# Fitting an antibody to an acidic acyl carrier protein

An acidic surface poses a chemical problem: a binder that covers its carboxylates takes away their water and has to offer something in return. On this acyl carrier protein from Streptomycetaceae, the site mixes such acids with aromatic side chains across helices and loops. All structures and outcomes here are computed predictions, not measurements.

Target: MSTTQIVEKVIELLQVKYGYGTDEVTATTDFEELGFDSLVFVELAVALESDYGVPLSEAEVAETTTVQELAELIEAKTAGHPVTV

Starting antibody Fv: VH: QVQLVQSGAEVKKPGASVKVSCKASGYNFTSHAMHWVRQAPGQGLEWMGTIGINSVGTNYAQKFQGRVSMTRDTSTSTVYMELSSLRYEDTAVYYCARLTRLYSGSSSSSSSLSLYYWGQGTLVTVSS VL: QSVLTQPASVSGSPGQSITISCTGTSSVIGNPKYLSWYQQHPGKAPKLMIYEASKRPSGVSSRFSGSKSGNTASLTISGLQAEDEADYYCFSRPGMSTYVFGGGTKLTVL

Predicted structure:
Amino acid sequence: MSTTQIVEKVIELLQVKYGYGTDEVTATTDFEELGFDSLVFVELAVALESDYGVPLSEAEVAETTTVQELAELIEAKTAGHPVTV
Amino acid sequence: QVQLVQSGAEVKKPGASVKVSCKASGYNFTSHAMHWVRQAPGQGLEWMGTIGINSVGTNYAQKFQGRVSMTRDTSTSTVYMELSSLRYEDTAVYYCARLTRLYSGSSSSSSSLSLYYWGQGTLVTVSS
Amino acid sequence: QSVLTQPASVSGSPGQSITISCTGTSSVIGNPKYLSWYQQHPGKAPKLMIYEASKRPSGVSSRFSGSKSGNTASLTISGLQAEDEADYYCFSRPGMSTYVFGGGTKLTVL
């Protein structure tokens, strides 16, 4: 699955689960602007780990800055390559 | 140009509420959180909370839980901070401030967000 | 009292260098990504001077520098000038979406 497809899925998850509008979240949206706490990052890690079948911790998700960076982390894990954070 | 313009000074009695506005311009209002910071006379800066893009991202400092409410109106690009059950010690200048991503050189997109844009401040005086 | 500890005041003469410290626990100040410094002149809004512990925004003089060693951040002002007389605050993110300022340091230029 491409990084672009993963970005679209992450944005869809945020829209469906948390009610973000179409113009509120993009690939470059910074998670700091979204104000997520550790519970939200745990929920994201659980959902994305389930969807992509890769080990994904809350800490790893929380270290990413943008939706694009999170998608790159997931893509690298599905390809079995080392991840740069 | 990014501008944050706050409502004018207010005088309130103890036990009342105050609602301070912060009108934003020069950027995409729906894509950014807004922070509120206050400063009592002769005292330091105190972070009060953040209103995010939606309610999931709204966070208040523990000290203000139950007394503060932050809302926004996207049609007017305005953020509001309401503080209830006012006390004498709530006399302060109240600031809105916005994060922005900063770059210093050719560095990556991983730059952090910092409180770069500030409103002019709103003095709220609580007296009988 | 703030969980970020700063000296109440520091002073220096024109041309000297001074350093303002900011100390907290590793959970409060350990991540330099969220560590910043603000300058505030009387009656004015704060101005961002340093972000990410050591970086300067465009338009901030190179006389201002920041560093972090362990759980202590430092703001250093070299070539001290009269206009540097102000209050200085460190700022950090002790938890996700939770923020704190230091107690502030009044800098007097003698």

Numbering is sequential along each chain, rather than by an antibody scheme. Each trial edits the template, the best design so far, and is compared with it.

## 1. Heavy-chain L113V + light-chain S97E

Together, L113V + S97E rank far worse, leaving no reliable pose. In the template, heavy-chain L113 in CDR-H3 rests against target D30, E32 and E33, while light-chain S97 in CDR-L3 hydrogen-bonds to the backbone of target G35 and F36. Valine has less reach, and glutamate brings negative charge to an acidic surface. Either could be responsible.

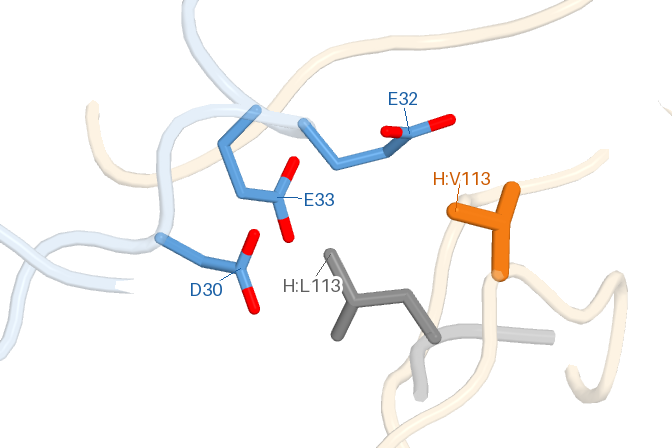
Heavy-chain L113V laid onto the template pose near target D30, E32 and E33, with the old side chain gray, the new one orange and target residues blue. Each close-up shows one of several predicted models, with close polar atoms joined by dashes; the discussion ignores those that don't recur across predictions.

## 2. Light-chain M96Y

M96Y is predicted to stabilize the complex and enters the template. The CDR-L3 methionine lies against target D37, S38, F41 and A62. Tyrosine keeps those neighbors and also reaches E58. Its broad ring and polar tip probably suit a patch that is partly hydrophobic and partly acidic.

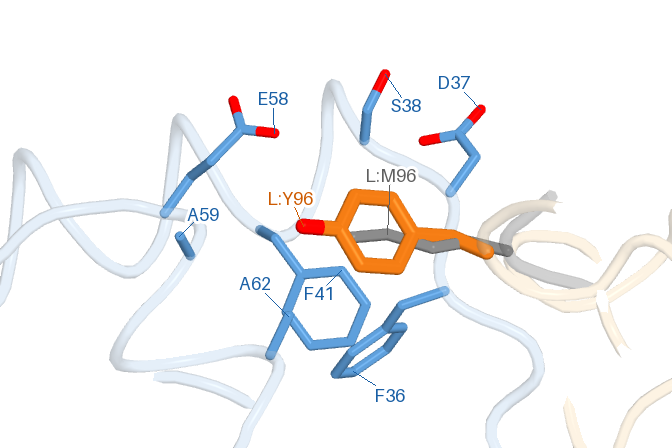
Light-chain M96Y beside target D37, S38, F41, E58 and A62.

## 3. Heavy-chain T30K + V56Q

The design with T30K + V56Q ranks worse and is dropped. Heavy-chain position 30 in CDR-H1 stays peripheral, grazing target E24 as threonine and D23 as lysine. In CDR-H2, V56 packs against target Y18 and F36, whereas glutamine only brushes Y18 and G35. Light-chain R93 gains packing on target E32, but losing hydrophobic cover for the aromatic rings plausibly matters more.

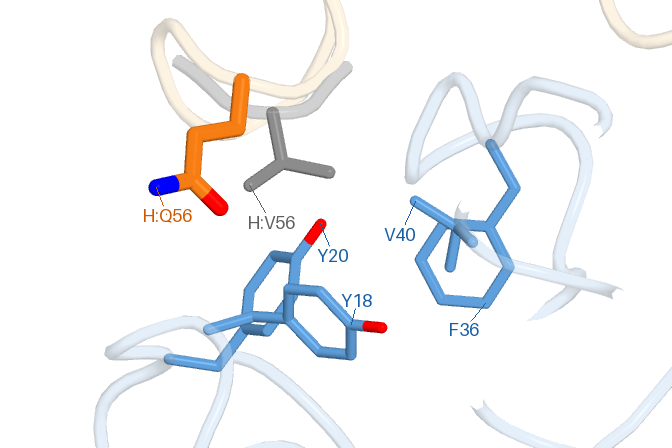
Heavy-chain V56Q with target Y18, Y20, F36 and V40.

## 4. Heavy-chain R101I

R101I is predicted to destabilize the complex greatly, and no dependable pose remains. The CDR-H3 arginine forms a salt bridge with target D30. Isoleucine offers neither charge nor a hydrogen-bonding side chain, which likely makes it a poor fit for this polar loop.

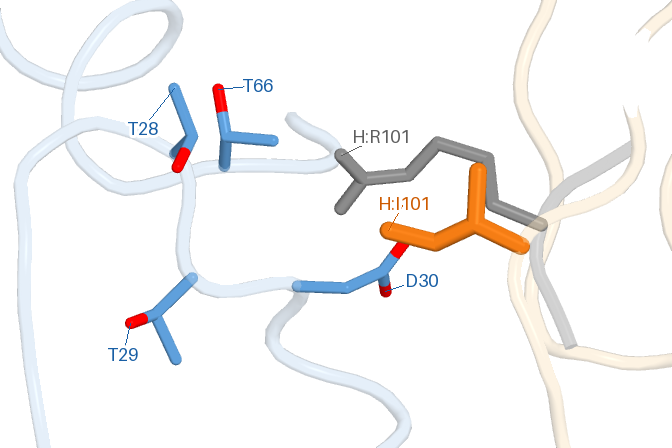
Heavy-chain R101I laid onto the template pose near target T28, T29, D30 and T66.

## 5. Heavy-chain I53M + light-chain Y96L

With I53M + Y96L, the design ranks far worse and has no convincing placement. Heavy-chain I53 in CDR-H2 sits against target Y20, E24 and E33, and light-chain Y96 covers the patch around target F41. Both replacements are hydrophobic, so shape may be the issue: methionine lacks isoleucine's branching, and leucine lacks tyrosine's reach. Their effects cannot be separated.

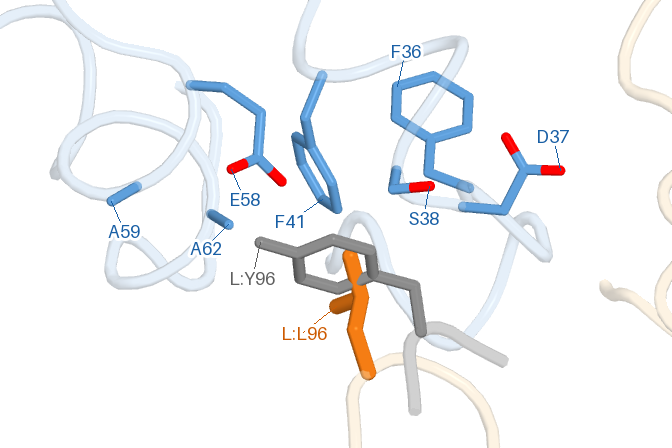
Light-chain Y96L near target D37, S38, F41, E58 and A62.

## 6. Light-chain Y99W

Y99W ranks worse, so tyrosine stays. Both rings at this CDR-L3 position hydrogen-bond to target E32 and pack against it. The differences lie in the heavy chain: R101 loses its salt bridge to target D30, L113 leaves target E33, and S31 gains a hydrogen bond to the target D23 backbone. The larger indole may hold E32 at the cost of disturbing the surrounding fit.

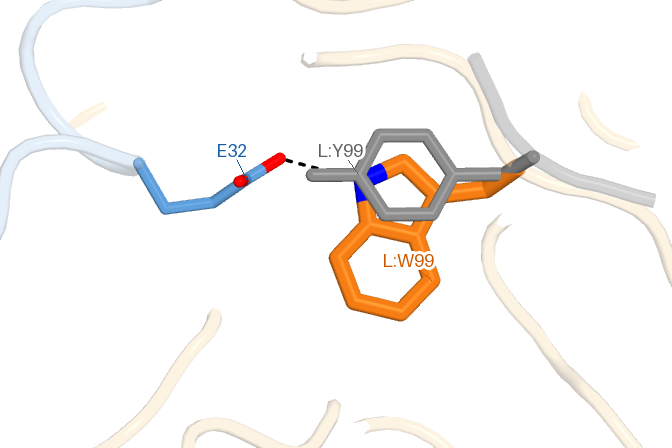
Light-chain Y99W beside target E32.

## 7. Heavy-chain S111I

A large destabilization is predicted for S111I, with no trustworthy pose. The CDR-H3 serine only skims target T65, so lost contacts explain little. A branched, nonpolar side chain might distort the loop or sit badly in these polar surroundings.

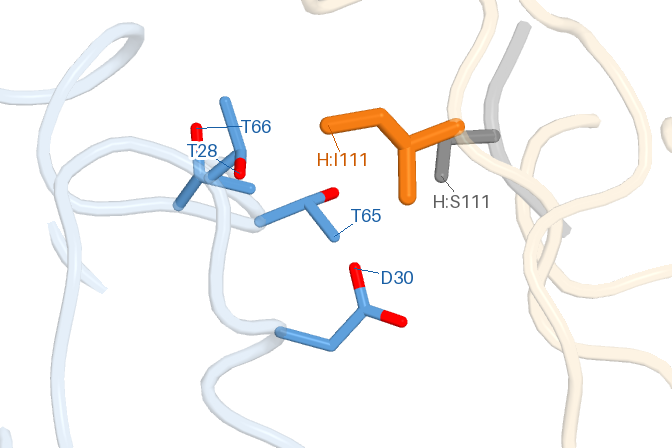
Heavy-chain S111I near target T28, D30, T65 and T66.

## 8. Heavy-chain N59L + light-chain Y99I

N59L + Y99I ranks far worse and yields no reliable pose. Heavy-chain N59 in CDR-H2 hydrogen-bonds to the target G35 backbone, as light-chain Y99 does to target E32. Neither replacement side chain can do this. Unpartnered polar groups on the target are a likely cost, though the share of each edit is unknown.

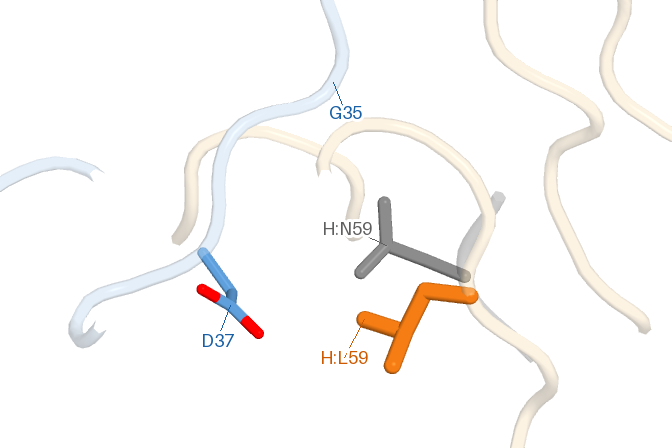
Heavy-chain N59L laid onto the template pose near target G35 and D37.

## 9. Heavy-chain S109G + light-chain T98I

S109G + T98I ranks better, and both edits join the template. Neither heavy-chain position 109 in CDR-H3 nor light-chain position 98 in CDR-L3 touches the target steadily, before or after. Light-chain R93 even loses its salt bridge to target E32. The contacts do not explain the gain, which might come from loop shape or packing within the antibody.

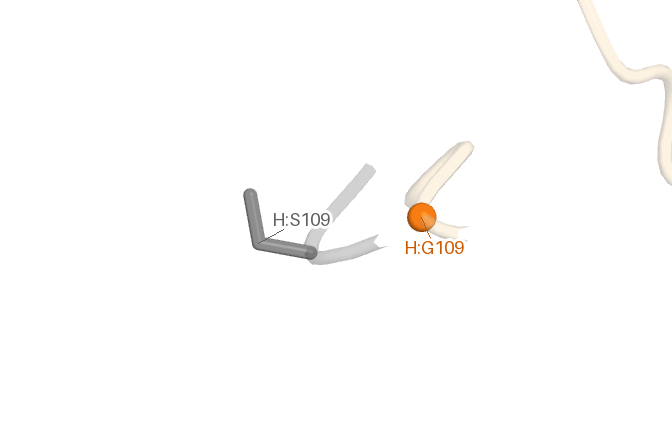
Heavy-chain S109G, with the old binder laid onto the new pose and no target residue close enough to draw.

## 10. Light-chain Y99K

Y99K is predicted to destabilize the complex severely, leaving the pose uncertain. Tyrosine both hydrogen-bonds to target E32 and packs against it. Lysine could complement the charge, but a flexible chain is probably a poor substitute for the ring's firm support.

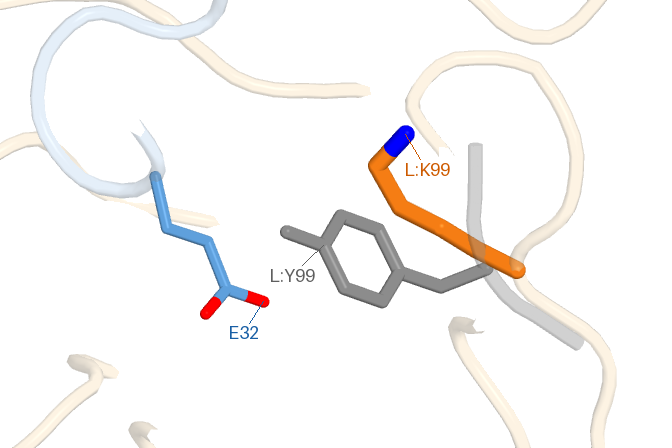
Light-chain Y99K laid onto the template pose beside target E32.

## 11. Heavy-chain G57P

The G57P variant ranks far worse, with no credible pose. This CDR-H2 glycine makes only glancing contact with target L34 and G35. Proline restricts the backbone and removes its amide hydrogen, so it may bend the loop out of a useful shape.

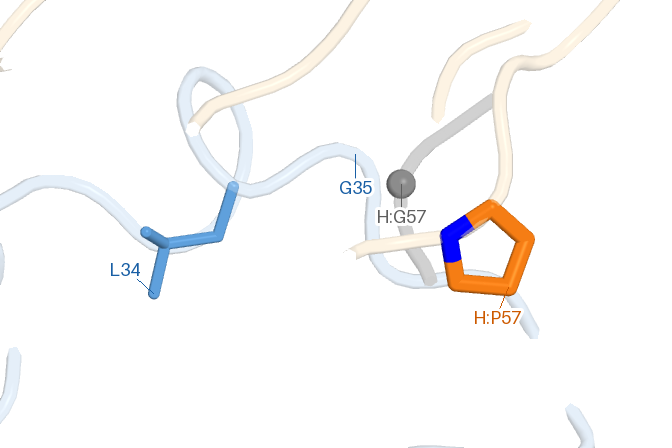
Heavy-chain G57P near target L34 and G35.

## 12. Heavy-chain L113Y + light-chain Y99K

L113Y + Y99K ranks worse, and the template stands. Light-chain K99 forms a salt bridge with target E32, but heavy-chain Y113 keeps only target D30 among leucine's neighbors.

The pose shifts. Heavy-chain H35 meets target E32, and I53 gains packing and a backbone hydrogen bond with target E33. Meanwhile, heavy-chain N54 and N59 lose their hydrogen bonds to the target Y18 and G35 backbones, and V56 leaves target F36. Unlike Y99K alone, the pair retains a pose, but its new contacts apparently do not repay the losses.

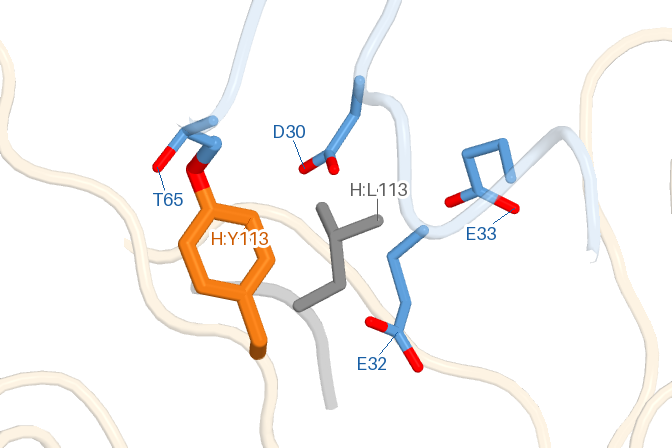
Heavy-chain L113Y with target D30, E32, E33 and T65.

## 13. Heavy-chain G57I + S111Y

G57I + S111Y is predicted to stabilize the complex and becomes the template. Both positions were marginal to the interface. Now heavy-chain I57 packs against target Y18, G35 and F36, taking over the aromatic contacts from V56. Heavy-chain Y111 lies against target D30 and hydrogen-bonds to it, which the isoleucine side chain in trial 7 could not do.

Heavy-chain R101 trades its D30 salt bridge for a hydrogen bond to the target T28 backbone, and I53 gains packing and a backbone hydrogen bond with target E33. Both edits look chemically apt, but neither is tested alone.

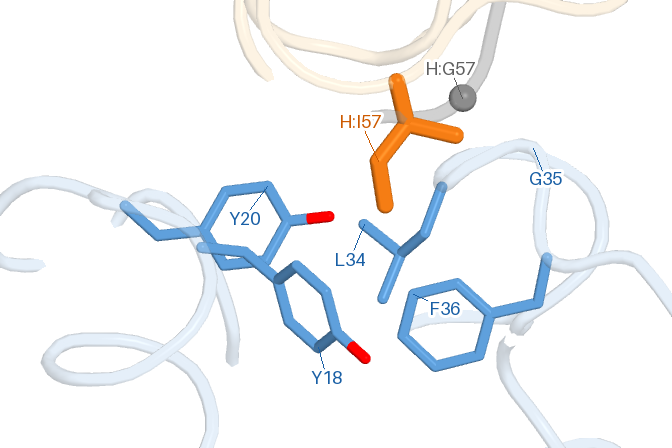
Heavy-chain G57I with target Y18, Y20, L34, G35 and F36.

## 14. Heavy-chain S31T + I57L

S31T + I57L ranks worse and is not kept. Heavy-chain position 31 in CDR-H1 just grazes target E33 either way. Leucine at 57 keeps target G35 and F36 but exchanges Y18 for V40. Heavy-chain H32 loses its hydrogen bond to target E33, while light-chain Y96 gains one to target E58. Isoleucine's branching may suit Y18 better, although S31T could be what disturbs the adjacent histidine.

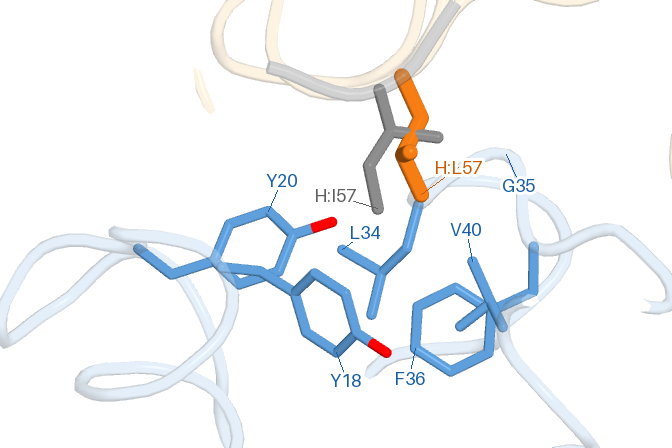
Heavy-chain I57L with target Y18, G35, F36 and V40.

## 15. Heavy-chain H32K + G52K

H32K + G52K is predicted to destabilize the complex substantially and is discarded. Heavy-chain H32 in CDR-H1 packs against and hydrogen-bonds to target E33, whereas K32 forms a salt bridge with E32. In CDR-H2, G52 lightly touches target E33 and L34, while K52 packs against both and pairs with E24. These contacts belong to a different pose, suggesting that the long lysines find acids at the expense of the original fit.

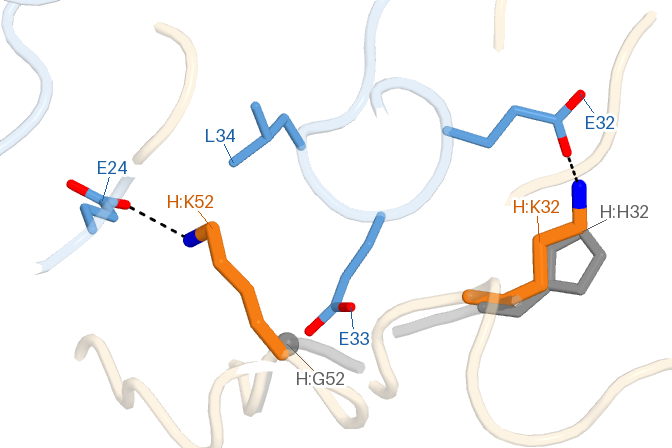
Heavy-chain G52K + H32K near target E24, E32, E33 and L34, with the old binder laid onto the new pose.

## The resulting design

The best design comes from trial 13 and carries heavy-chain G57I + S109G + S111Y and light-chain M96Y + T98I. It ranks far better than the start, and its interface is predicted with confidence.

Final Fv: VH: QVQLVQSGAEVKKPGASVKVSCKASGYNFTSHAMHWVRQAPGQGLEWMGTIGINSVITNYAQKFQGRVSMTRDTSTSTVYMELSSLRYEDTAVYYCARLTRLYSGSSSGSYSLSLYYWGQGTLVTVSS VL: QSVLTQPASVSGSPGQSITISCTGTSSVIGNPKYLSWYQQHPGKAPKLMIYEASKRPSGVSSRFSGSKSGNTASLTISGLQAEDEADYYCFSRPGYSIYVFGGGTKLTVL

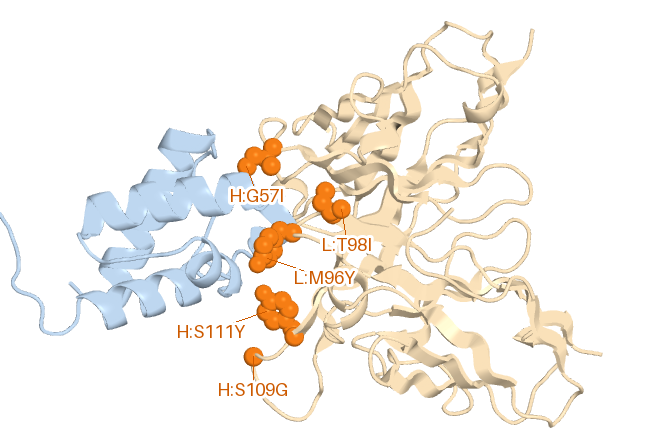
The whole final complex, with the target pale blue, the binder pale orange and side chains that differ from the start as orange spheres.

## What this target wants

At the target's acids, the predictions favor hydrogen bonds backed by packing. Heavy-chain Y111 serves D30, heavy-chain H32 serves E33, and light-chain Y99 serves E32, with heavy-chain L113 lying against D30 and E32. Light-chain R93 supplies a salt bridge to E32 in the final model.

Around the target's aromatic residues, they favor well-shaped nonpolar surface: heavy-chain I53 at Y20 and L34, heavy-chain I57 at Y18 and F36, and light-chain Y96 at F41. The exposed target backbone suits polar partners, namely heavy-chain N54, N59 and R101 and light-chain S97.

The predictions disfavor replacing polar partners with purely aliphatic side chains, putting proline at heavy-chain 57, and exchanging light-chain Y99 for tryptophan or lysine. Every design with an added lysine ranks worse, even when it forms a salt bridge, so opposite charge appears to be no substitute for fit.